# Changing a minibinder against a Bacillaceae RNA pyrophosphohydrolase

The binder covers a mixed surface on an RNA pyrophosphohydrolase from Bacillaceae. One part is a helical patch of hydrophobic and acidic side chains, and beside it lie strands and loops rich in arginine. All structures and binding effects described here are predicted by computation, and nothing has been measured.

Target sequence: MRRRSAAVIIENRKVALIKRTREQRRYYVFPGGGIEDGENPEQAAVREVYEELGVHVRIIKLFDTINFDGKQYYFAAEIISGEFATGLGEEYTNSSRNRGTYQPVWIGLDELIYLDVRPGEIVEKLIDKQS

Starting binder, 94 residues: QPPPLSAEFREAMEEVSARFDEVLSQMDDGKLSRKEKIKLALEANRLIRKLAPKPEYDYDGDSESSSGNSPEAEARRRAPNSMRAALAEKFRRQ

Co-folded model of the target and the binder:
């Protein structure tokens, strides 16, 4: 089982997500990834946000955890520097891979209910908290 | 020619789809508050997720095991897209 960390970043009533387009699918995920050896979950979230969004965040608190093929941590975080959508990760620069594309986006909180945002458990909690 | 959907899968889809239609019908009530409408929309979203492919957190290049071209995989892609469009229409109209 593999542990993972992700960030929930909200500004101006929008949440930062990664739009995935793969073959016949379009869905959204929170920025995040696997926790590497020598990292704690918060460090992994900060690293992954930088890789995927090009920004540095400060962790505010643990928002939630879920168990799906290993423990996954979701941290509330805020941007402290950097320029949104300037990430340097391989998924950003390898458009010739047959795995689809990754696009950082700001999505309105009022849109989340009818978009395919994953995981659903985190989305529902976020919508409940903001209503 | 791919095999037809199993009877068990069709029944499960029909049951979820019927409940989804009921939830959308309830959203037509003009006396609903915004909070009540959001609660119905959350229920509709949960029904959509029951039909969708399992969540994928693919940042390591892992592939979904169920993303093939089987009749069930196609149904799991097509039905949720249609349901999300219907939900979006109900929710935006207020």
């Amino acid at each position: 089982m593999r542990r993972r960390s992700a960030a929930v970043i909200i500004e101006n009533r929008k949440v930062a997500l990664i739009k995935r387009t793969r073959e016949q699918r379009r869905y959204y995920v929170f920025p995040g990834g696997g926790i590497e050896d020598g990292e704690n979950p918060e460090q992994a979230a900060v690293r992954e946000v930088y890789e995927e969004l090009g920004v540095h965040v400060r962790i505010i608190k643990l928002f939630d955890t879920i168990n799906f093929d290993g423990k996954q941590y979701y941290f509330a975080a805020e941007i402290i520097s950097g320029e949104f959508a300037t990430g340097l990760g391989e998924e950003y620069t390898n458009s010739s891979r047959n795995r689809g594309t990754y696009q950082p986006v700001w999505i309105g909180l009022d849109e989340l209910i009818y978009l395919d945002v994953r995981p659903g458990e985190i989305v529902e909690k976020l919508i409940d908290k903001q209503s | 020619q791919p095999p037809p959907l199993s009877a068990e899968f069709r029944e499960a889809m029909e049951e979820v789809s019927a409940r989804f239609d009921e939830v959308l019908s309830q959203m037509d009530d003009g006396k609903l508050s915004r909070k009540e409408k959001i609660k119905l929309a959350l229920e509709a979203n949960r029904l959509i997720r029951k039909l969708a492919p399992k969540p994928e957190y693919d940042y390591d290049g892992d592939s979904e095991s169920s993303s093939g071209n089987s009749p069930e995989a196609e149904a799991r892609r097509r039905a949720p897209n249609s349901m999300r469009a219907a939900l979006a229409e109900k929710f935006r109209r207020q």

The binder's second and third helices meet the target from Ile113 to Ile127, while the long loop between them reaches toward target Arg4, Phe68 and Arg118. Each trial changes the current lead, initially the starting binder, and is compared with it.

## The contact helices and their connecting loop

Trial 1 changes arginine 46 to asparagine, proline 53 to asparagine, aspartate 62 to histidine and phenylalanine 91 to methionine. The modelled interface deteriorates sharply, leaving no reliable pose. In the lead, binder Arg46 forms a salt bridge with target Glu124, and binder Phe91 rests against target Ile113 and Tyr114, while the two loop residues make little contact. Losing the charge or the ring could matter, but the effects cannot be separated.

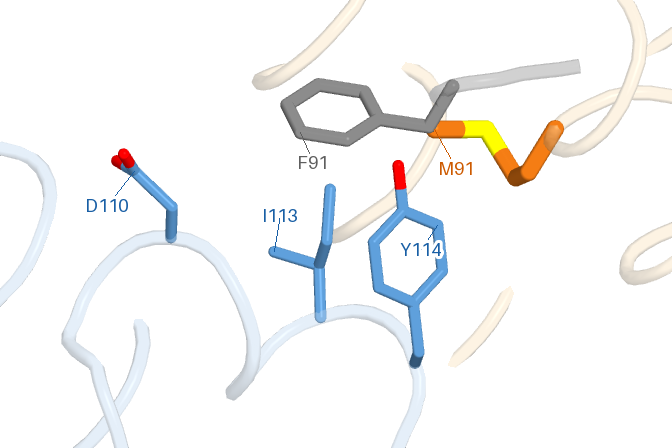
Phenylalanine 91 to methionine near target Asp110, Ile113 and Tyr114, with the old side chain gray, the new one orange and target residues blue. These views use one predicted model apiece and draw its polar contacts as dashes; the text follows the consensus of the predictions, so the two can differ.

Trial 2 changes asparagine 45 to serine, tyrosine 59 to proline, aspartate 62 to glutamate and proline 80 to methionine. The modelled interface improves, and this becomes the current lead. Binder Ser45 keeps the hydrogen bond to the target's Ile113 backbone but loses the packing there. Binder Pro59 lies against target Arg4 and Phe68, where tyrosine met Arg4 and Gly33. Glu62 and Met80 have no steady partners. Proline may stiffen the loop usefully, though the gain belongs to the whole set.

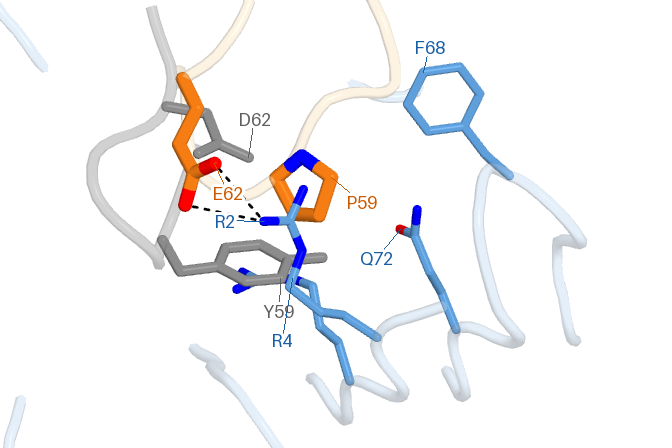
Tyrosine 59 to proline and aspartate 62 to glutamate, with the old binder overlaid on the new pose, near target Arg2, Arg4, Phe68 and Gln72.

Trial 3 changes glutamate 14 to lysine, and the modelled interface is essentially unchanged. Neither side chain, on the binder's first helix, holds a contact with the target, which probably explains why reversing the charge matters so little. The lead stays.

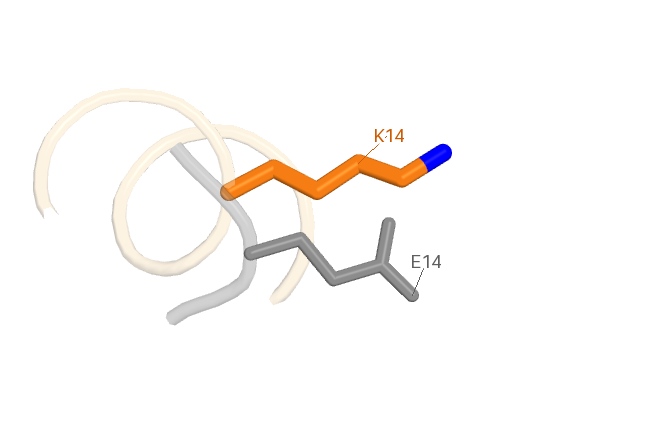
Glutamate 14 to lysine, with no target residue close enough to draw.

In trial 4, arginine 49 to glutamine makes the modelled interface deteriorate markedly. From the binder's second helix, Arg49 donates a hydrogen bond to the backbone of target Val117 and lies against Gly120. The shorter, neutral glutamine loses that bond and only grazes Gly120. This lone change suggests that arginine's reach and hydrogen-bonding tip are important here.

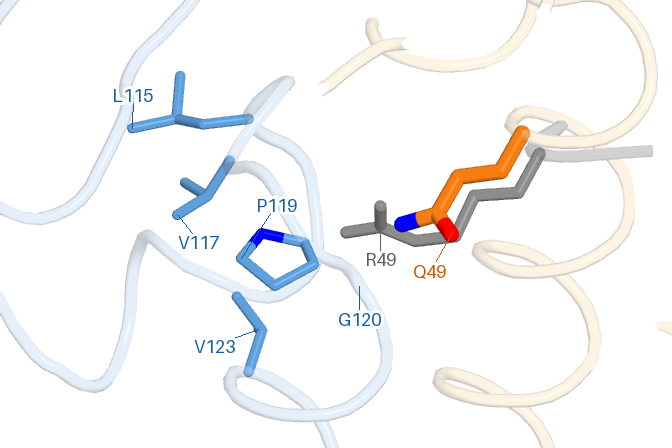
Arginine 49 to glutamine beside target Val117, Pro119 and Gly120.

Trial 5 combines arginine 46 to glutamine, glutamate 56 to tyrosine, leucine 87 to alanine and alanine 88 to leucine. The modelled interface deteriorates. Binder Gln46 gives up the salt bridge and hardly reaches target Glu124, and Tyr56 trades a faint contact with target Arg118 for one with Asp116. Binder residues 87 and 88 still meet target Tyr114, with Leu88 adding Glu111 and Leu115, but binder Phe91 loses target Ile113. New contacts, including hydrogen bonds to target Glu121 and Glu124, apparently fail to offset the losses.

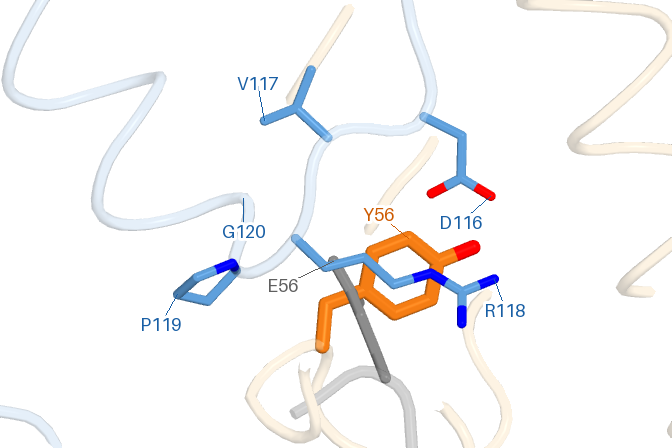
Glutamate 56 to tyrosine near target Asp116 and Arg118.

With glutamate 62 to tryptophan, trial 6 leaves the modelled interface about as it was. The binder's glutamate has no steady partner, and tryptophan merely brushes target Arg22 and Arg99. An aromatic ring can stack on arginine, but this one seems too peripheral to benefit, and it is not kept.

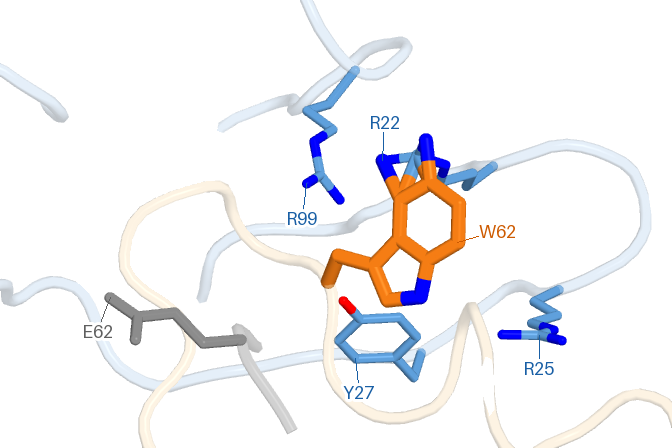
Glutamate 62 to tryptophan, with the old binder overlaid on the new pose, near target Arg22 and Arg99.

Trial 7 changes phenylalanine 91 to tryptophan, and the modelled interface improves substantially. On the binder's third helix, tryptophan preserves the packing against target Ile113 and Tyr114 and adds a hydrogen bond to the backbone of target Asp110. Its indole offers a broader face and an NH donor that phenylalanine lacks, a likely fit for a hydrophobic patch edged by a backbone carbonyl. This design becomes the current lead.

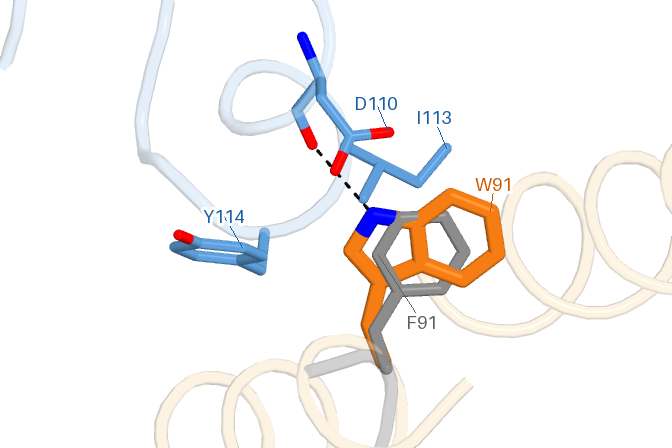
Phenylalanine 91 to tryptophan beside target Asp110, Ile113 and Tyr114.

## The loop and the second helix

Proline 59 to histidine, in trial 8, produces no clear shift in the modelled interface. Histidine keeps the binder's contact with target Arg4 and adds Gly32, while binder Tyr57 gains packing on target Phe68 and a hydrogen bond to Glu121. The extra contacts bring no evident advantage, so proline stays.

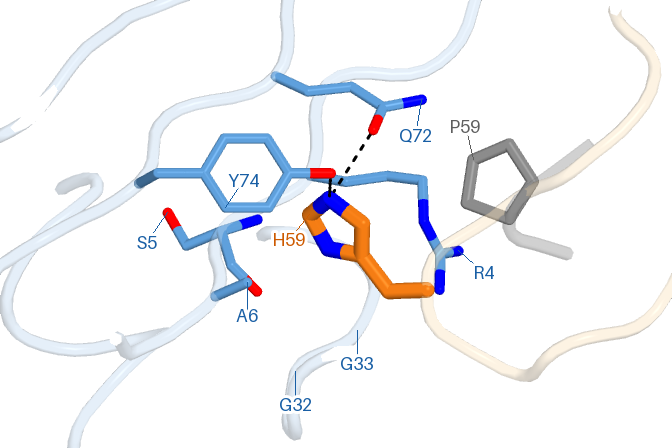
Proline 59 to histidine near target Arg4, Gly32 and Gly33.

Trial 9 changes lysine 35 to alanine, isoleucine 38 to valine, arginine 49 to valine and arginine 84 to leucine. The modelled interface deteriorates severely, and no dependable pose emerges. In the lead, binder Ile38 meets target Ser131, which Lys35 only skims. Binder Arg84 bonds to the target's Leu115 backbone and pairs with Asp116. Hydrocarbon side chains cannot replace these polar links or that of Arg49, whose loss was already costly in trial 4.

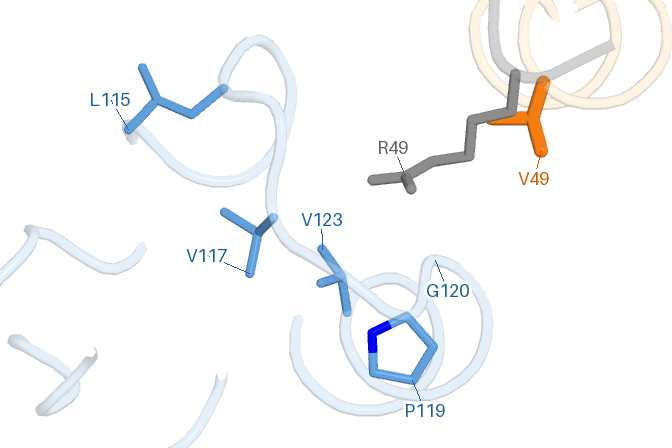
Arginine 49 to valine, with the variant overlaid on the earlier pose, near target Val117 and Gly120.

Trial 10, glycine 68 to alanine, has no appreciable effect on the modelled interface. This binder loop position makes no lasting target contact with or without the methyl group, and glycine is retained.

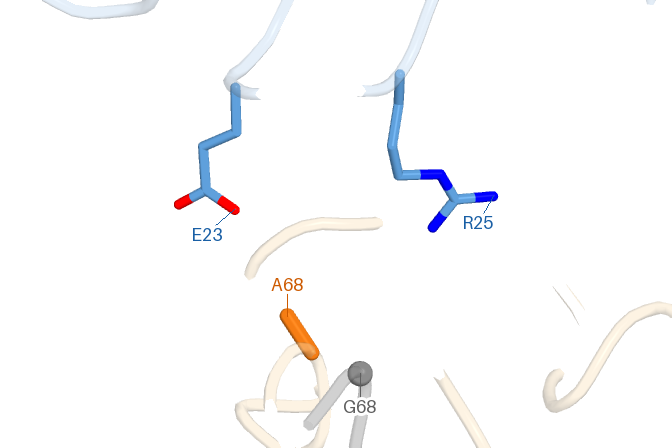
Glycine 68 to alanine near target Glu23 and Arg25.

Trial 11 changes glutamate 56 to glutamine, and the modelled interface holds level. Where the binder's glutamate barely reaches target Arg118, glutamine packs against it and forms a hydrogen bond. Binder Tyr57 meanwhile loses target Arg118 and gains Phe68, so the loop may simply be exchanging contacts. The lead is unchanged.

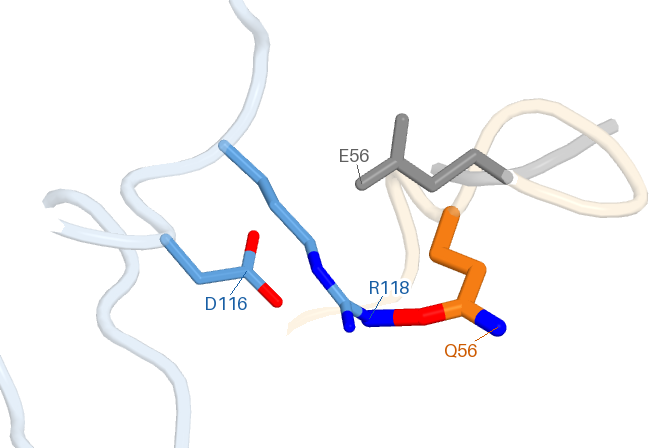
Glutamate 56 to glutamine near target Asp116 and Arg118.

## Around the target's helical patch and its edges

Trial 12 brings together isoleucine 38 to leucine, serine 45 to asparagine, tryptophan 91 to phenylalanine and arginine 92 to lysine. The modelled interface deteriorates. Binder Leu38 adds target Ile127 to its Ser131 contact, Asn45 packs and bonds at target Ile113 where serine now scarcely touches, and Lys92 still meets target Tyr114. Phe91, however, loses the bond to the target's Asp110 backbone. Given trial 7, that reversal is the likeliest cause.

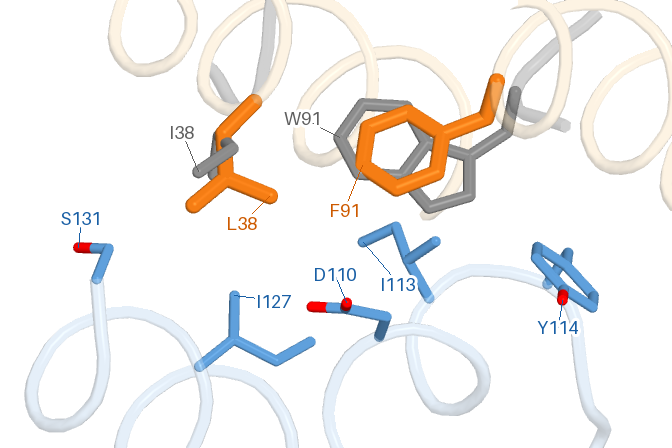
Tryptophan 91 to phenylalanine and isoleucine 38 to leucine, with target Asp110, Ile113, Tyr114, Ile127 and Ser131.

Trial 13 changes leucine 42 to isoleucine, proline 59 to isoleucine, glutamate 62 to lysine and alanine 88 to methionine. Overall, the modelled interface is little altered, and the lead stays. Binder Ile42 keeps target Glu124 but loses Ile113 and Ile127, and Lys62 sits near the like charge of target Arg2. Binder Ile59 and Met88 retain target Arg4 and Tyr114, respectively. Gains elsewhere, such as a backbone hydrogen bond between binder Asp60 and target Arg20, may compensate.

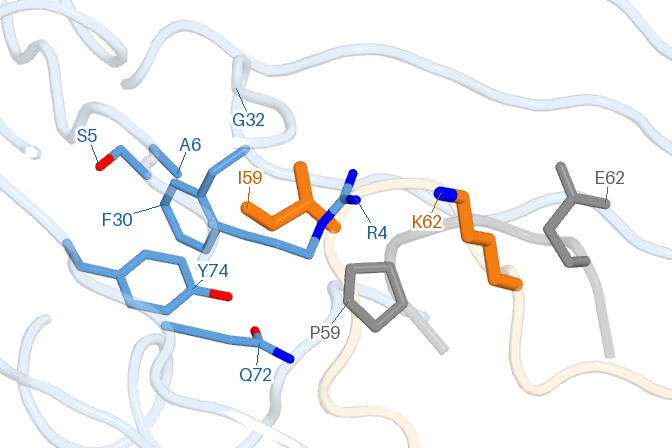
Proline 59 to isoleucine and glutamate 62 to lysine, with target Arg4, Gly32 and Gln72.

In trial 14, the changes are alanine 41 to threonine, arginine 46 to alanine, glutamate 62 to glutamine and glutamate 64 to tyrosine. The modelled interface deteriorates greatly, with no trustworthy placement of the binder. Threonine may crowd target Ile113, which binder Ala41 touches, and alanine cannot form the salt bridge to target Glu124. The two loop glutamates have little contact to lose. Every variant lacking Arg46 has fared worse, although each carries other changes.

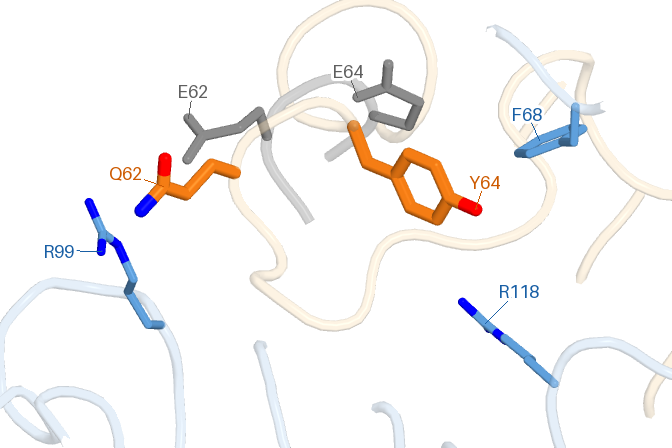
Glutamate 64 to tyrosine and glutamate 62 to glutamine, with target Phe68, Arg99 and Arg118.

Trial 15 changes arginine 49 to phenylalanine, glutamate 56 to tyrosine, alanine 88 to valine and arginine 92 to phenylalanine. A steep deterioration of the modelled interface follows, and the pose is uncertain. Phenylalanine cannot donate the hydrogen bond that binder Arg49 gives to the target's Val117 backbone. That is a plausible cause, but binder residues 88 and 92, both against target Tyr114, and residue 56, near target Arg118, could contribute.

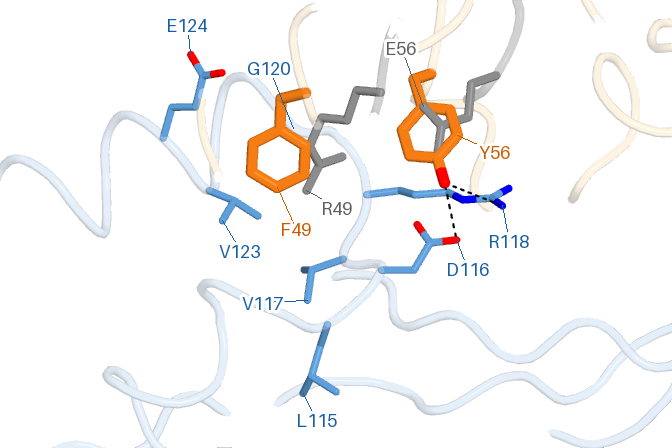
Glutamate 56 to tyrosine and arginine 49 to phenylalanine near target Val117, Arg118 and Gly120.

After glycine 61 to glutamate in trial 16, the modelled interface remains comparable. This binder loop residue bonds to target Arg22 through its backbone, which glutamate does as well as glycine. A salt bridge between binder Glu64 and target Arg25 is among the contacts that appear without clear benefit, and glycine stays.

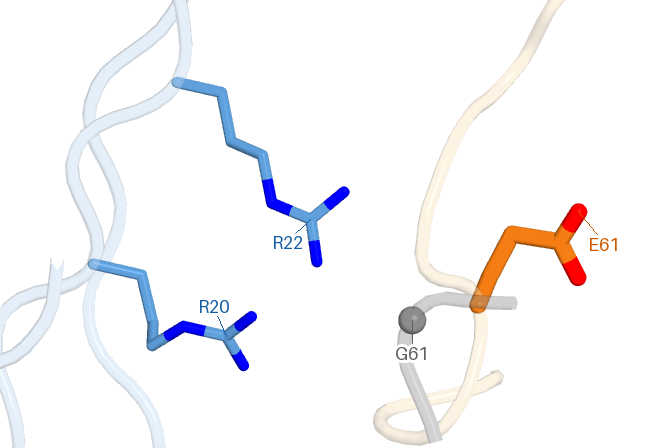
Glycine 61 to glutamate near target Arg20 and Arg22.

Trial 17 changes leucine 42 to glutamate, glutamate 62 to aspartate, glutamate 64 to aspartate and leucine 87 to isoleucine. The modelled interface deteriorates drastically, and no convincing pose is found. Binder Leu42 nestles among target Ile113, Glu124 and Ile127, so glutamate there would probably bury a charge beside another acid. The loop changes affect little direct contact, but reshaping binder residue 87 against target Tyr114 may also play a part.

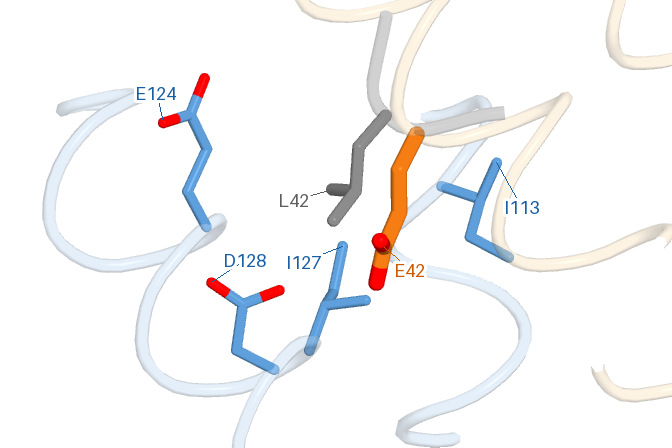
Leucine 42 to glutamate among target Ile113, Glu124, Ile127 and Asp128.

## The whole interface

The best design is the lead from trial 7, carrying Ser45, Pro59, Glu62, Met80 and Trp91. Its modelled interface is confidently placed and greatly improved over the start.

Final sequence: QPPPLSAEFREAMEEVSARFDEVLSQMDDGKLSRKEKIKLALEASRLIRKLAPKPEYDPDGESESSSGNSPEAEARRRAMNSMRAALAEKWRRQ

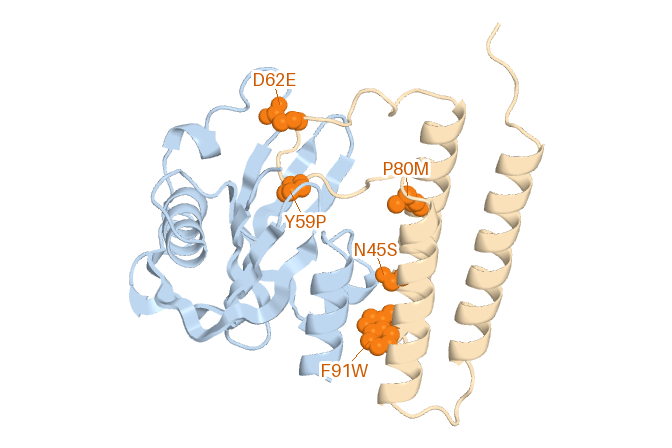
The final complex, with the target pale blue, the binder pale orange and side chains that differ from the start as orange spheres.

The predictions favor a binder that covers target Ile113 and Tyr114 with hydrophobic side chains and bonds to the backbone around them. The clearest preferences are tryptophan at binder position 91, reaching the target's Asp110 backbone, and arginine at 49, reaching that of Val117. Combined changes give less direct support for binder Arg46 opposite target Glu124, Arg84 opposite Leu115 and Asp116, and an uncharged, hydrophobic residue at 42. Binder Ala41, Leu87, Ala88 and Arg92 complete the packing.

In the binder's loop, Tyr57 lies against target Val29, Gln72, Arg118 and Pro119 but is never varied. Positions 56, 59, 61 and 62 tolerate substitution, and extra contacts there bring little predicted gain. The models argue against shortening or neutralizing the binder's arginines at 46, 49 and 84, placing an acid at 42, or giving up the indole at 91.